Nanobody variants against the curli assembly protein CsgC

The target was the curli assembly protein CsgC from Alcaligenaceae: MNVDADIQVWLETVAGTQPSVIVPYVQSAGGGPLHYEIQAVREGPQGRAVIRQGSNVTLAAGKPTALSNMAISRNSGETCDIVIFITGKEGSLPESGRSYQFPCPD

The starting nanobody, numbered sequentially along the chain like the target, was: EVQLVESGGGLVQAGGSLGLSCSASGLTFRLVLMGWYRQAPGKQREFVARIAQGGSTSYADTVKGRFTISRDNAKNTVYLQMNSLKPEDTAVYYCSSLDFLAQDYWGQGTLVTVSS

In silico complex, binder last:
């Protein structure tokens, strides 16, 4: 699968969750195997906190696939960002990877 | 081997400006989150600014509006423009990177002294 073509990535927030739960989705016209990494990065007066999840997934062509969900909490005054990395199959060189950035839910 | 090398530190008068840069090697720069931290004598290291892979930025409240982080992916370099400097900005400034596997890398630091 070509990670540079036809991949769409987005987040949905699960209503009513505390802490907020996000569900990333990925869709590719061609489908196929890929590896993903999700990071939530928070910065505050006490330093940085990073939540990391990653796995392999095989996409069905043209259909959205939910990735690992993630619970996000943050303290008042912290910055918070979500980054999703998509690479080819596990073990691919990171130079072929793509990254997608999202704000954390409120 | 990952190397982060800061430059641009020095002595500056309060109200002045100073630009820092950090050159990175051994990384796929477009896939790393870059940031600046600082540590004043006797204090814990604190967050200053972060720039994501796609260019979105975040700042500590104490520097917001005075400092600007930027990156040049073609040069594997991140910058910190510091304006309206105050004596409380005096610190060693460290460049940091966070790769796609959430591994941290740090530079050796560059000293900024702001005199009143």
């Amino acid at each position: 699968m070509n990670v540079d073509a036809d991949i769409q990535v987005w987040l949905e927030t699960v209503a009513g969750t505390q802490p907020s739960v996000i569900v990333p989705y990925v869709q590719s016209a061609g489908g196929g195997p890929l590896h993903y990494e999700i990071q939530a990065v928070r910065e505050g007066p006490q330093g940085r906190a990073v939540i990391r999840q990653g796995s392999n997934v095989t996409l069905a062509a043209g259909k959205p696939t939910a990735l690992s969900n993630m619970a996000i909490s943050r303290n008042s005054g912290e910055t918070c960002d979500i980054v999703i990395f998509i690479t080819g199959k596990e073990g691919s060189l990171p130079e072929s990877g793509r990254s997608y950035q999202f704000p954390c839910p409120d | 081997e990952v190397q982060l090398v800061e430059s641009g530190g020095g002595l500056v008068q309060a109200g002045g400006s100073l630009g820092l840069s950090c050159s990175a090697s051994g990384l796929t720069f477009r896939l790393v989150l870059m940031g600046w931290y600082r540590q004043a004598p006797g204090k814990q290291r604190e967050f200053v600014a972060r720039i994501a892979q796609g260019g979105s930025t975040s700042y500590a409240d104490t520097v917001k509006g005075r400092f600007t982080i930027s990156r040049d992916n073609a040069k594997n370099t991140v910058y910190l423009q510091m304006n309206s400097l105050k004596p409380e900005d005096t610190a060693v400034y460290y460049c940091s990177s966070l790769d796609f596997l959430a591994q941290d890398y740090w530079g050796q630091g560059t000293l900024v002294t702001v005199s009143s």

All structures and changes in binding described here were computed, and none was measured.

The first variant, D99Y/F100Y/D104Y, was predicted to bind far worse than the starting design. In the nanobody's CDR3, Asp99 and Phe100 had made backbone hydrogen bonds to the target's Gln39, Phe100 had rested against its Phe85 and Pro94, and Asp104 had formed a salt bridge with its Arg48. The variant could not be placed reliably on the target. Lost charge pairing and added bulk were both plausible causes.

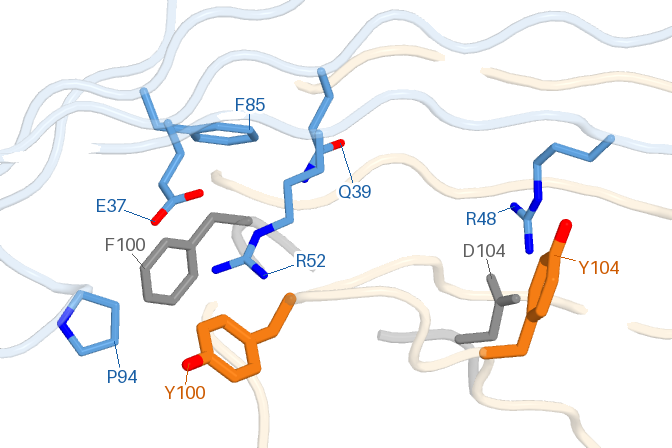
F100Y and D104Y laid onto the earlier pose near target Glu37, Gln39, Arg48, Arg52, Phe85 and Pro94, with old side chains gray, new ones orange and target residues blue. Dashes in these pictures mark polar contacts in a single prediction; some don't hold up in repeat predictions, and the text doesn't count them.

L31F/S58R/D104L was strongly disfavored by the calculation. Leu31 in CDR1 had sat among the target's Phe85, Pro94, Gly97 and Arg98, and Ser58 in CDR2 had touched its Thr79. No dependable model of the complex emerged. Larger side chains may have crowded either spot, and leucine at 104 could not pair with the target's Arg48. The starting sequence remained the working design.

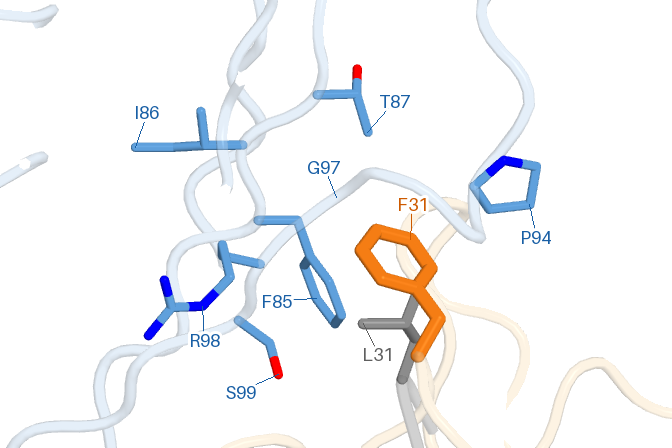
L31F with target Phe85, Thr87, Pro94, Gly97 and Arg98.

With L98V/D104E, predicted affinity was much higher, and this variant became the working design. In CDR3, Leu98 had lain against the target's Val41 and Val50, whereas the shorter valine met Arg48 and Val50. Glu104 kept the salt bridge to Arg48 and also packed against it, as its extra methylene might allow. Framework Tyr37 joined them at that arginine, although the nanobody's Arg50 gave up its bonds to the target's Glu43 and Thr79. Closer packing around Arg48 was a likely source of the gain, but this variant could not separate the two replacements.

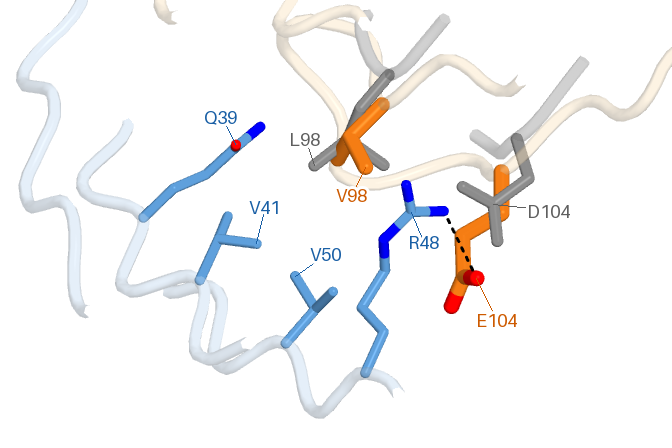
L98V and D104E with target Gln39, Val41, Arg48 and Val50.

R30F/S96M was predicted to bind much worse than the working design. Arg30 in CDR1 had hydrogen-bonded to the target's backbone at Glu95 and Gly97, and Ser96 in CDR3 to the target's Arg48. Both polar side chains gave way to hydrophobic ones poorly suited to such bonds, which may explain why the binding mode became uncertain.

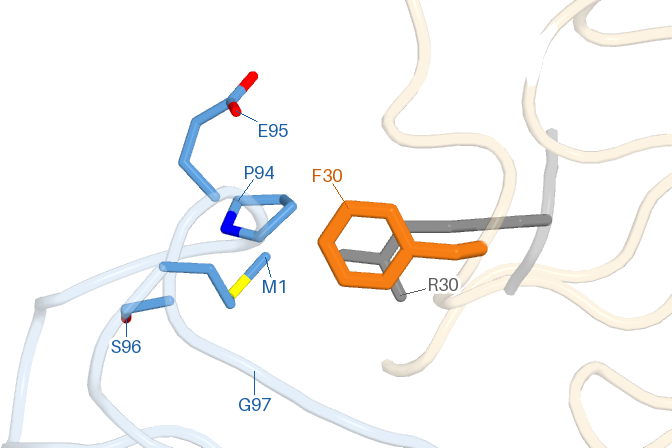
R30F with target Pro94, Glu95, Ser96 and Gly97.

Predicted affinity was far lower for Q53N/L101D, which had no trustworthy placement. Gln53 in CDR2 had touched the target's Val83, and Leu101 in CDR3 had lain across its Glu37 and Arg52. Asparagine shortened the reach toward the valine. Aspartate offered the arginine an opposite charge, but it also removed hydrophobic surface and might have been repelled by Glu37.

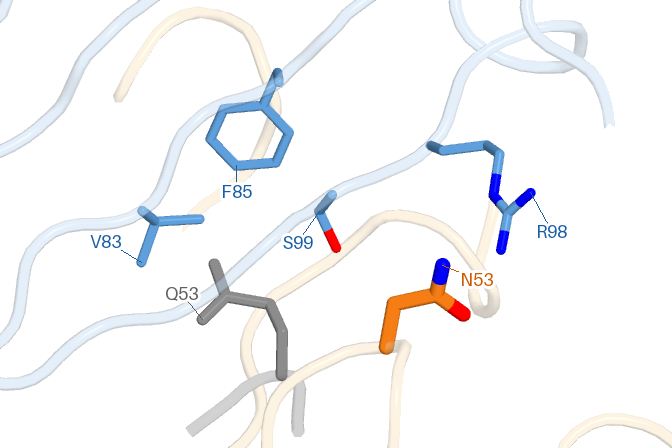
Q53N with target Val83, Phe85, Arg98 and Ser99.

The single replacement G54D in CDR2 was favored by the calculation and was carried forward. Gly54 had made a backbone hydrogen bond to the target's Gln101. Aspartate packed against that glutamine instead, and the nanobody's neighboring Gln53 gained a hydrogen bond to it. A short polar side chain seemed to suit this polar stretch of target strand.

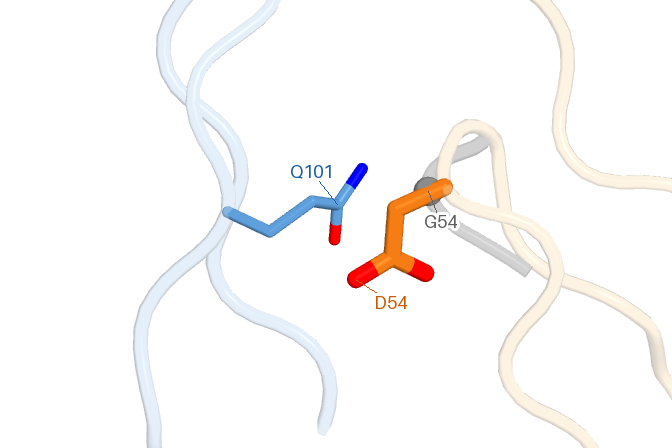
G54D with target Gln101.

L31T/L33K/R50Y was predicted to bind far worse. In CDR1, Thr31 only grazed the target's Phe85 and Leu93, where leucine had been seated against Phe85, Pro94 and Gly97. Lys33 kept leucine's contact with the target's Val41 and formed salt bridges with its Glu43 and Asp81. In CDR2, Tyr50 lay against the target's Thr79 and Asp81 but lacked the arginine's salt bridge to Asp81. Bonds to the target's Gln101 and Arg52 were also lost. The new charge pairs apparently could not make up for the poorer fit elsewhere.

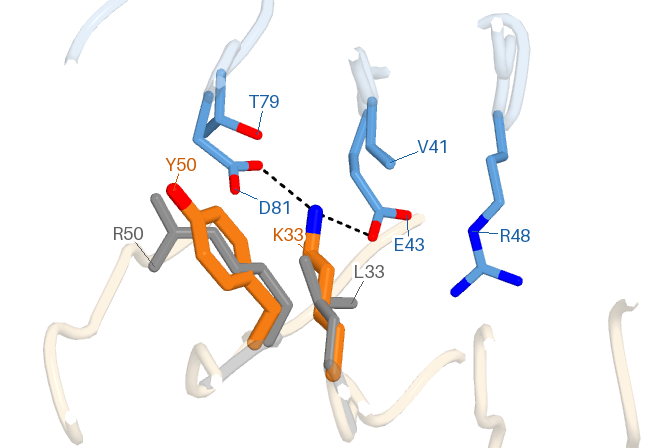
L33K and R50Y with target Val41, Glu43, Arg48, Thr79 and Asp81.

F100P left predicted affinity essentially unchanged and was not adopted. Proline still touched the target's Phe85, but lacked phenylalanine's contact with Pro94 and its backbone hydrogen bond to Gln39. The nanobody's Ala102 also came away from Gln39. The aromatic ring thus appeared dispensable, perhaps because proline's stiffening of CDR3 offset the lost contacts.

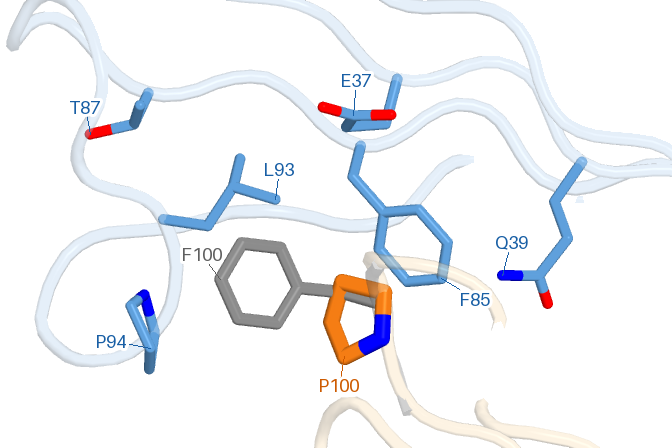
F100P with target Glu37, Gln39, Phe85 and Pro94.

V98L, which restored the original residue, was predicted to bind worse, so valine stayed. Leucine returned to the target's Val41 and Val50 and left Arg48. Meanwhile the nanobody's Leu33 lost contact with the target's Val41 and Asp81, and its Arg50 with Glu43. The longer side chain may have competed with Leu33 for room at Val41. This reversal suggested that valine had supplied at least part of the gain from L98V/D104E.

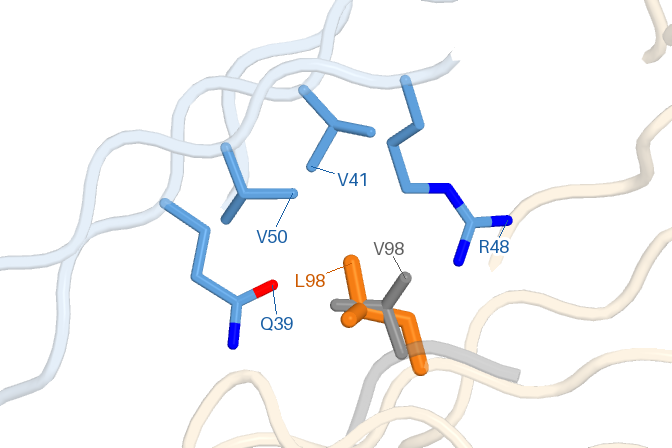
V98L with target Gln39, Val41, Arg48 and Val50.

The calculation strongly disfavored A102D. Ala102 in CDR3 had nestled against the target's Gln39 and Arg52, and with aspartate there the complex could not be modelled with confidence. An acid beside an arginine might have seemed a good match, but the spot may have been too tight for a larger, charged group that is costly to strip of water.

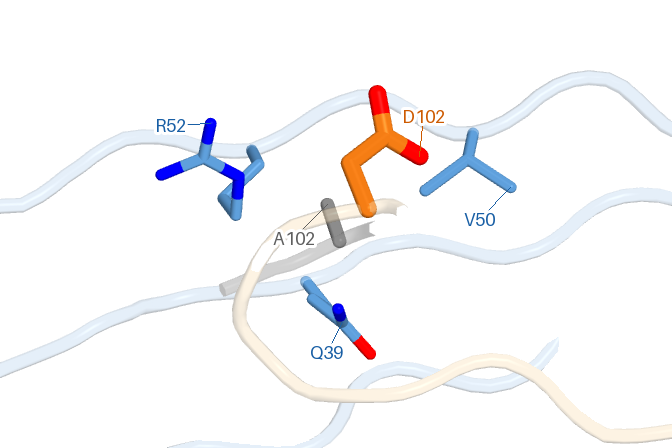
A102D with target Gln39, Val50 and Arg52.

Q53Y/S96Y/A102L had much lower predicted affinity and no reliable binding mode. The nanobody's Gln53 and Ser96 had hydrogen-bonded to the target's Gln101 and Arg48, respectively, and Ala102 had touched its Gln39 and Arg52. Every replacement added bulk, so crowding was a reasonable explanation, though it could not be pinned on one site.

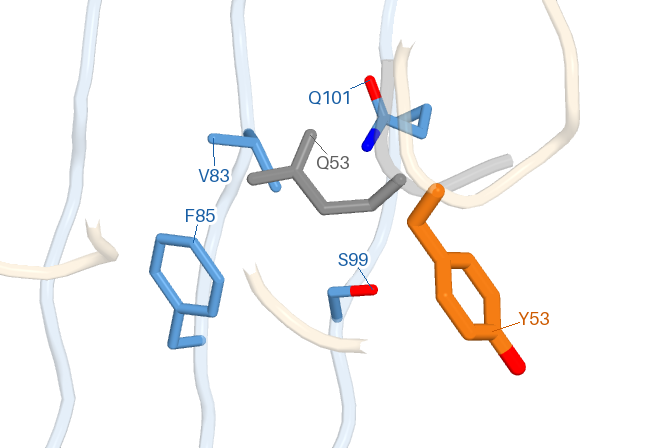
Q53Y laid onto the earlier pose, with target Val83, Phe85, Ser99 and Gln101.

L33K/D54A was predicted to bind much worse. Leu33 had contacted the target's Val41 and Asp81, and Asp54 its Gln101, but the variant's own contacts were too uncertain to read. Alanine removed a side chain that had been favored earlier. Lysine, this time with the nanobody's Arg50 still present, may have concentrated too much positive charge near the same target acids.

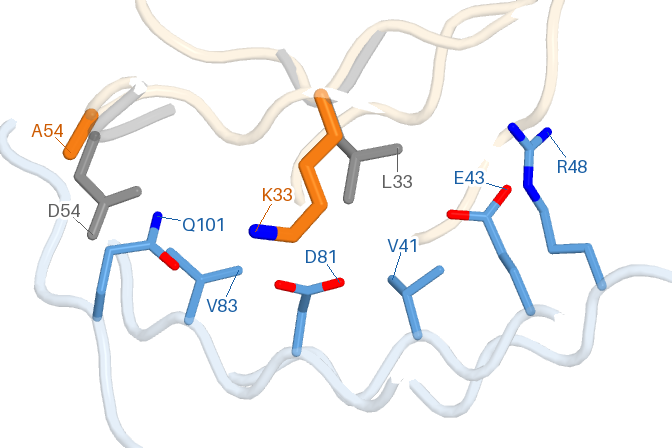
L33K and D54A laid onto the earlier pose, with target Val41, Glu43, Asp81 and Gln101.

For R50Y/S58V/S97I, predicted affinity was far lower and the placement doubtful. Arg50 had packed against the target's Glu43 and Asp81, forming a salt bridge with the latter. Ser58 had touched the target's Thr79, and Ser97 in CDR3 had only brushed its Arg48. As in the earlier Tyr50 variant, this acidic patch lost the arginine as a partner, although the two branched hydrophobic replacements could also have contributed.

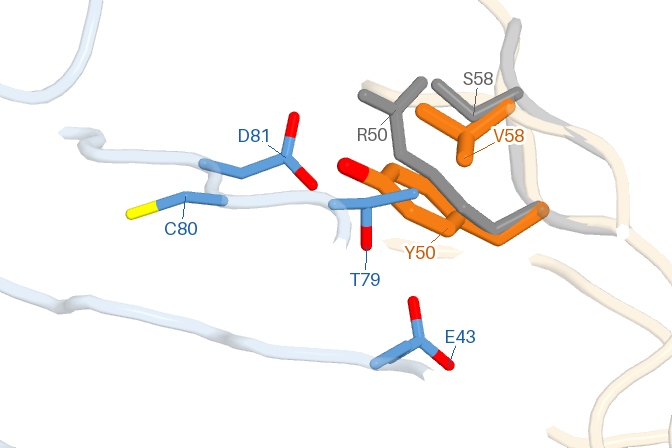
R50Y and S58V laid onto the earlier pose, with target Glu43, Thr79, Cys80 and Asp81.

L33F was disfavored by the calculation. Phenylalanine kept leucine's contacts with the target's Val41 and Asp81 and added Glu43. However, the nanobody's Phe100 lost its backbone hydrogen bond to the target's Gln39, and Ala102 lost contact with the same residue. The ring may have gained local contact at the cost of nudging CDR3 out of place.

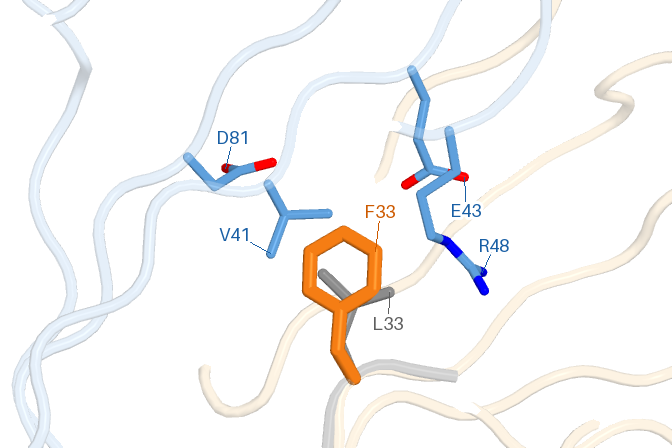
L33F with target Val41, Glu43, Arg48 and Asp81.

L33S/S96P/F100A was predicted to bind far worse, and no credible complex was obtained. Serine and alanine offered less surface to the target's Val41, Phe85 and Pro94 than Leu33 and Phe100 had. Proline removed the Ser96 hydroxyl available to the target's Arg48 and could have distorted the base of CDR3. Since F100P had been tolerated, losing the aromatic ring was unlikely to be the whole explanation.

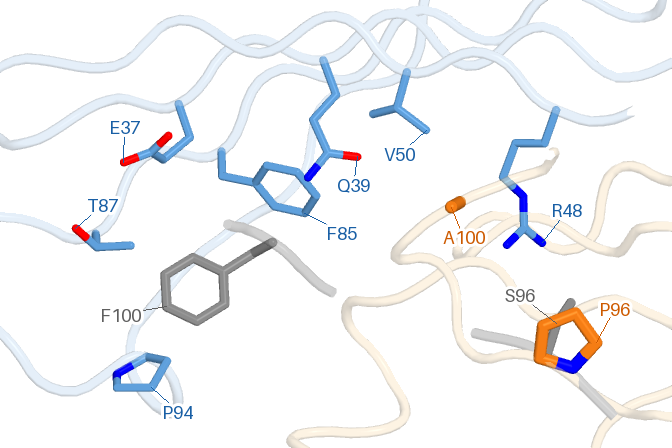
F100A and S96P laid onto the earlier pose, with target Gln39, Arg48, Phe85 and Pro94.

With R30S/Q53G/F100P, predicted affinity was higher, and the variant became the working design. The nanobody settled into a shifted position. Ser30 kept the arginine's hydrogen bond to the target's Gly97 backbone, dropped the one to Glu95 and added a backbone-to-backbone bond with Ser99. Gly53 bonded through its backbone to that same serine, in place of glutamine's bond to the target's Gln101. Pro100 touched the target's Glu37 and Phe85 and kept the backbone bond to Gln39. In CDR1, Thr28 gained contacts along the target's Pro94, Glu95 and Ser96, while Leu33 moved off Val41 and Asp81.

The smaller residues probably let CDR1 and CDR2 approach the strand around the target's Ser99. F100P alone had been neutral, which pointed to the other two replacements or to the combination as a whole.

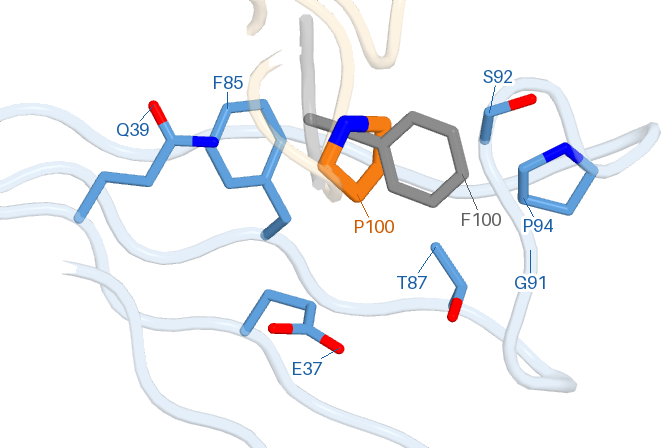
F100P with target Glu37, Gln39, Phe85, Ser92 and Pro94.

L27I in CDR1 was predicted to bind about as well as the working design and was not kept. Isoleucine packed against the target's Leu93, which leucine had only skimmed, but the nanobody's Leu101 lost contact with the target's Glu37 and Arg52. The gain and loss may have cancelled out.

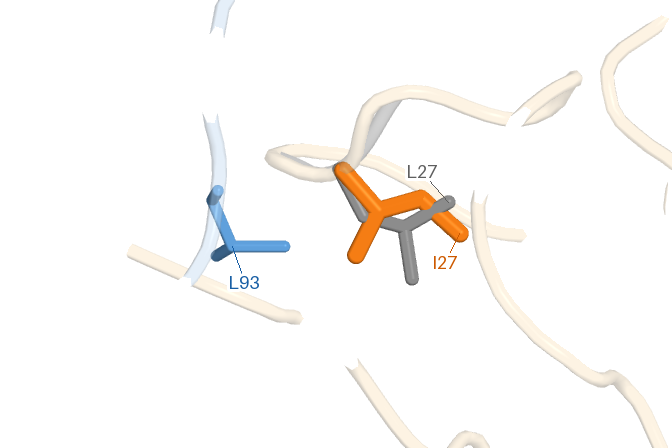
L27I with target Leu93.

Predicted affinity was lower with D99R. Asp99 had touched the target's Ser92 and made a backbone hydrogen bond to its Gln39, while arginine made only glancing contact with Gln39 and Phe85. The nanobody's Leu101 gained a backbone bond to the target's Glu37, but Pro100 lost contact there and Arg50 lost a hydrogen bond to the target's Gln101. The long, positive side chain seemed to unsettle CDR3 without finding a partner.

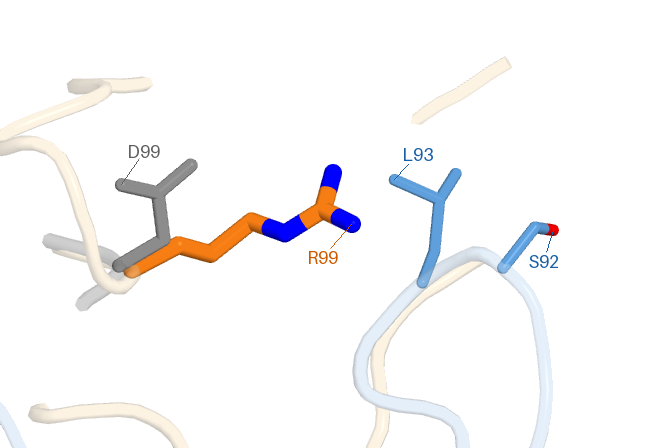
D99R with target Ser92 and Leu93.

T28H/A52L was strongly disfavored by the calculation. Thr28 had hydrogen-bonded to the target's Pro94 backbone and lain against Glu95 and Ser96, whereas histidine touched Leu93 instead. In CDR2, Ala52 had fitted against the target's Ser99 and Gln101, while leucine met Asp81 and Gln101. The nanobody shifted, and Ser30 lost its bonds to the target's Gly97 and Ser99. The larger side chains probably prevented the close approach that these bonds required.

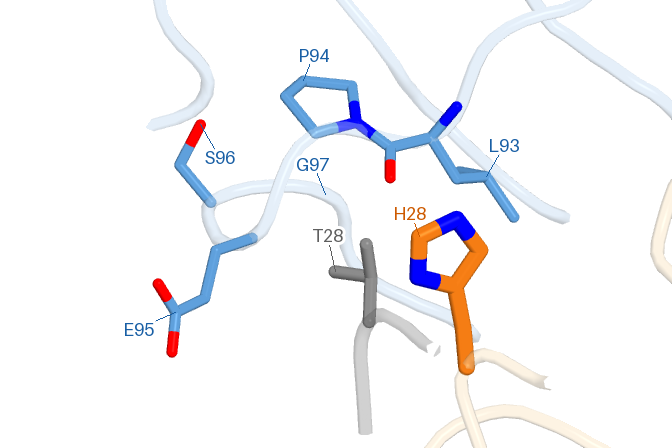
T28H with target Leu93, Pro94, Glu95, Ser96 and Gly97.

The best design overall carried R30S/Q53G/G54D/L98V/F100P/D104E. It was predicted to bind far better than the starting nanobody, and its interface was modelled with confidence.

Its sequence was: EVQLVESGGGLVQAGGSLGLSCSASGLTFSLVLMGWYRQAPGKQREFVARIAGDGSTSYADTVKGRFTISRDNAKNTVYLQMNSLKPEDTAVYYCSSVDPLAQEYWGQGTLVTVSS

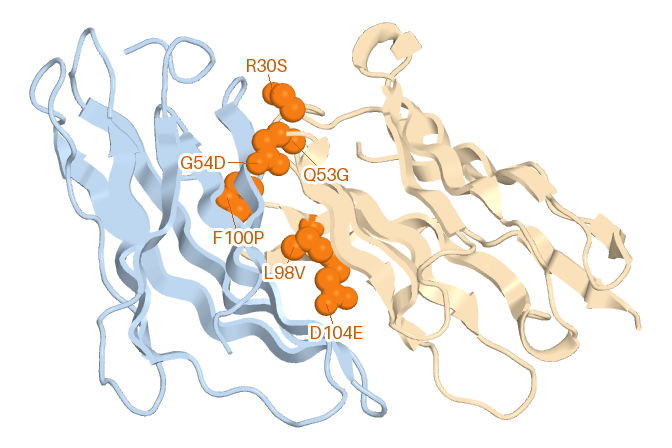
The whole final complex, with the target pale blue, the nanobody pale orange and side chains that differ from the start as orange spheres.

Overall, the predictions favored compact residues along the target's stretch from Pro94 to Gln101. There the nanobody's Thr28, Ser30, Ala52, Gly53 and Asp54 lay close to the target, with backbone hydrogen bonds converging on Ser99, and Ser56 bonded to Gln101. Medium-sized hydrophobic residues suited the surface around the target's Phe85, which was covered by Leu31, Leu33 and Pro100. Charge was favored where it had a well-placed partner: the nanobody's Arg50 facing the target's Glu43 and Asp81, next to framework Tyr37 and Phe47, and Glu104 facing the target's Arg48. In CDR3, valine was preferred to leucine at 98, Asp99 and Pro100 held the target's Gln39 through their backbones, and Leu101 lay across its Glu37 and Arg52.

The clearest things to avoid, each disfavored as a single replacement, were phenylalanine at nanobody position 33, leucine at 98, arginine at 99 and aspartate at 102. Removing the charge at 50 or 104, replacing Leu31 or Ser96, and enlarging 28 or 52 also accompanied large predicted losses, but only in combinations, so those cautions were less certain.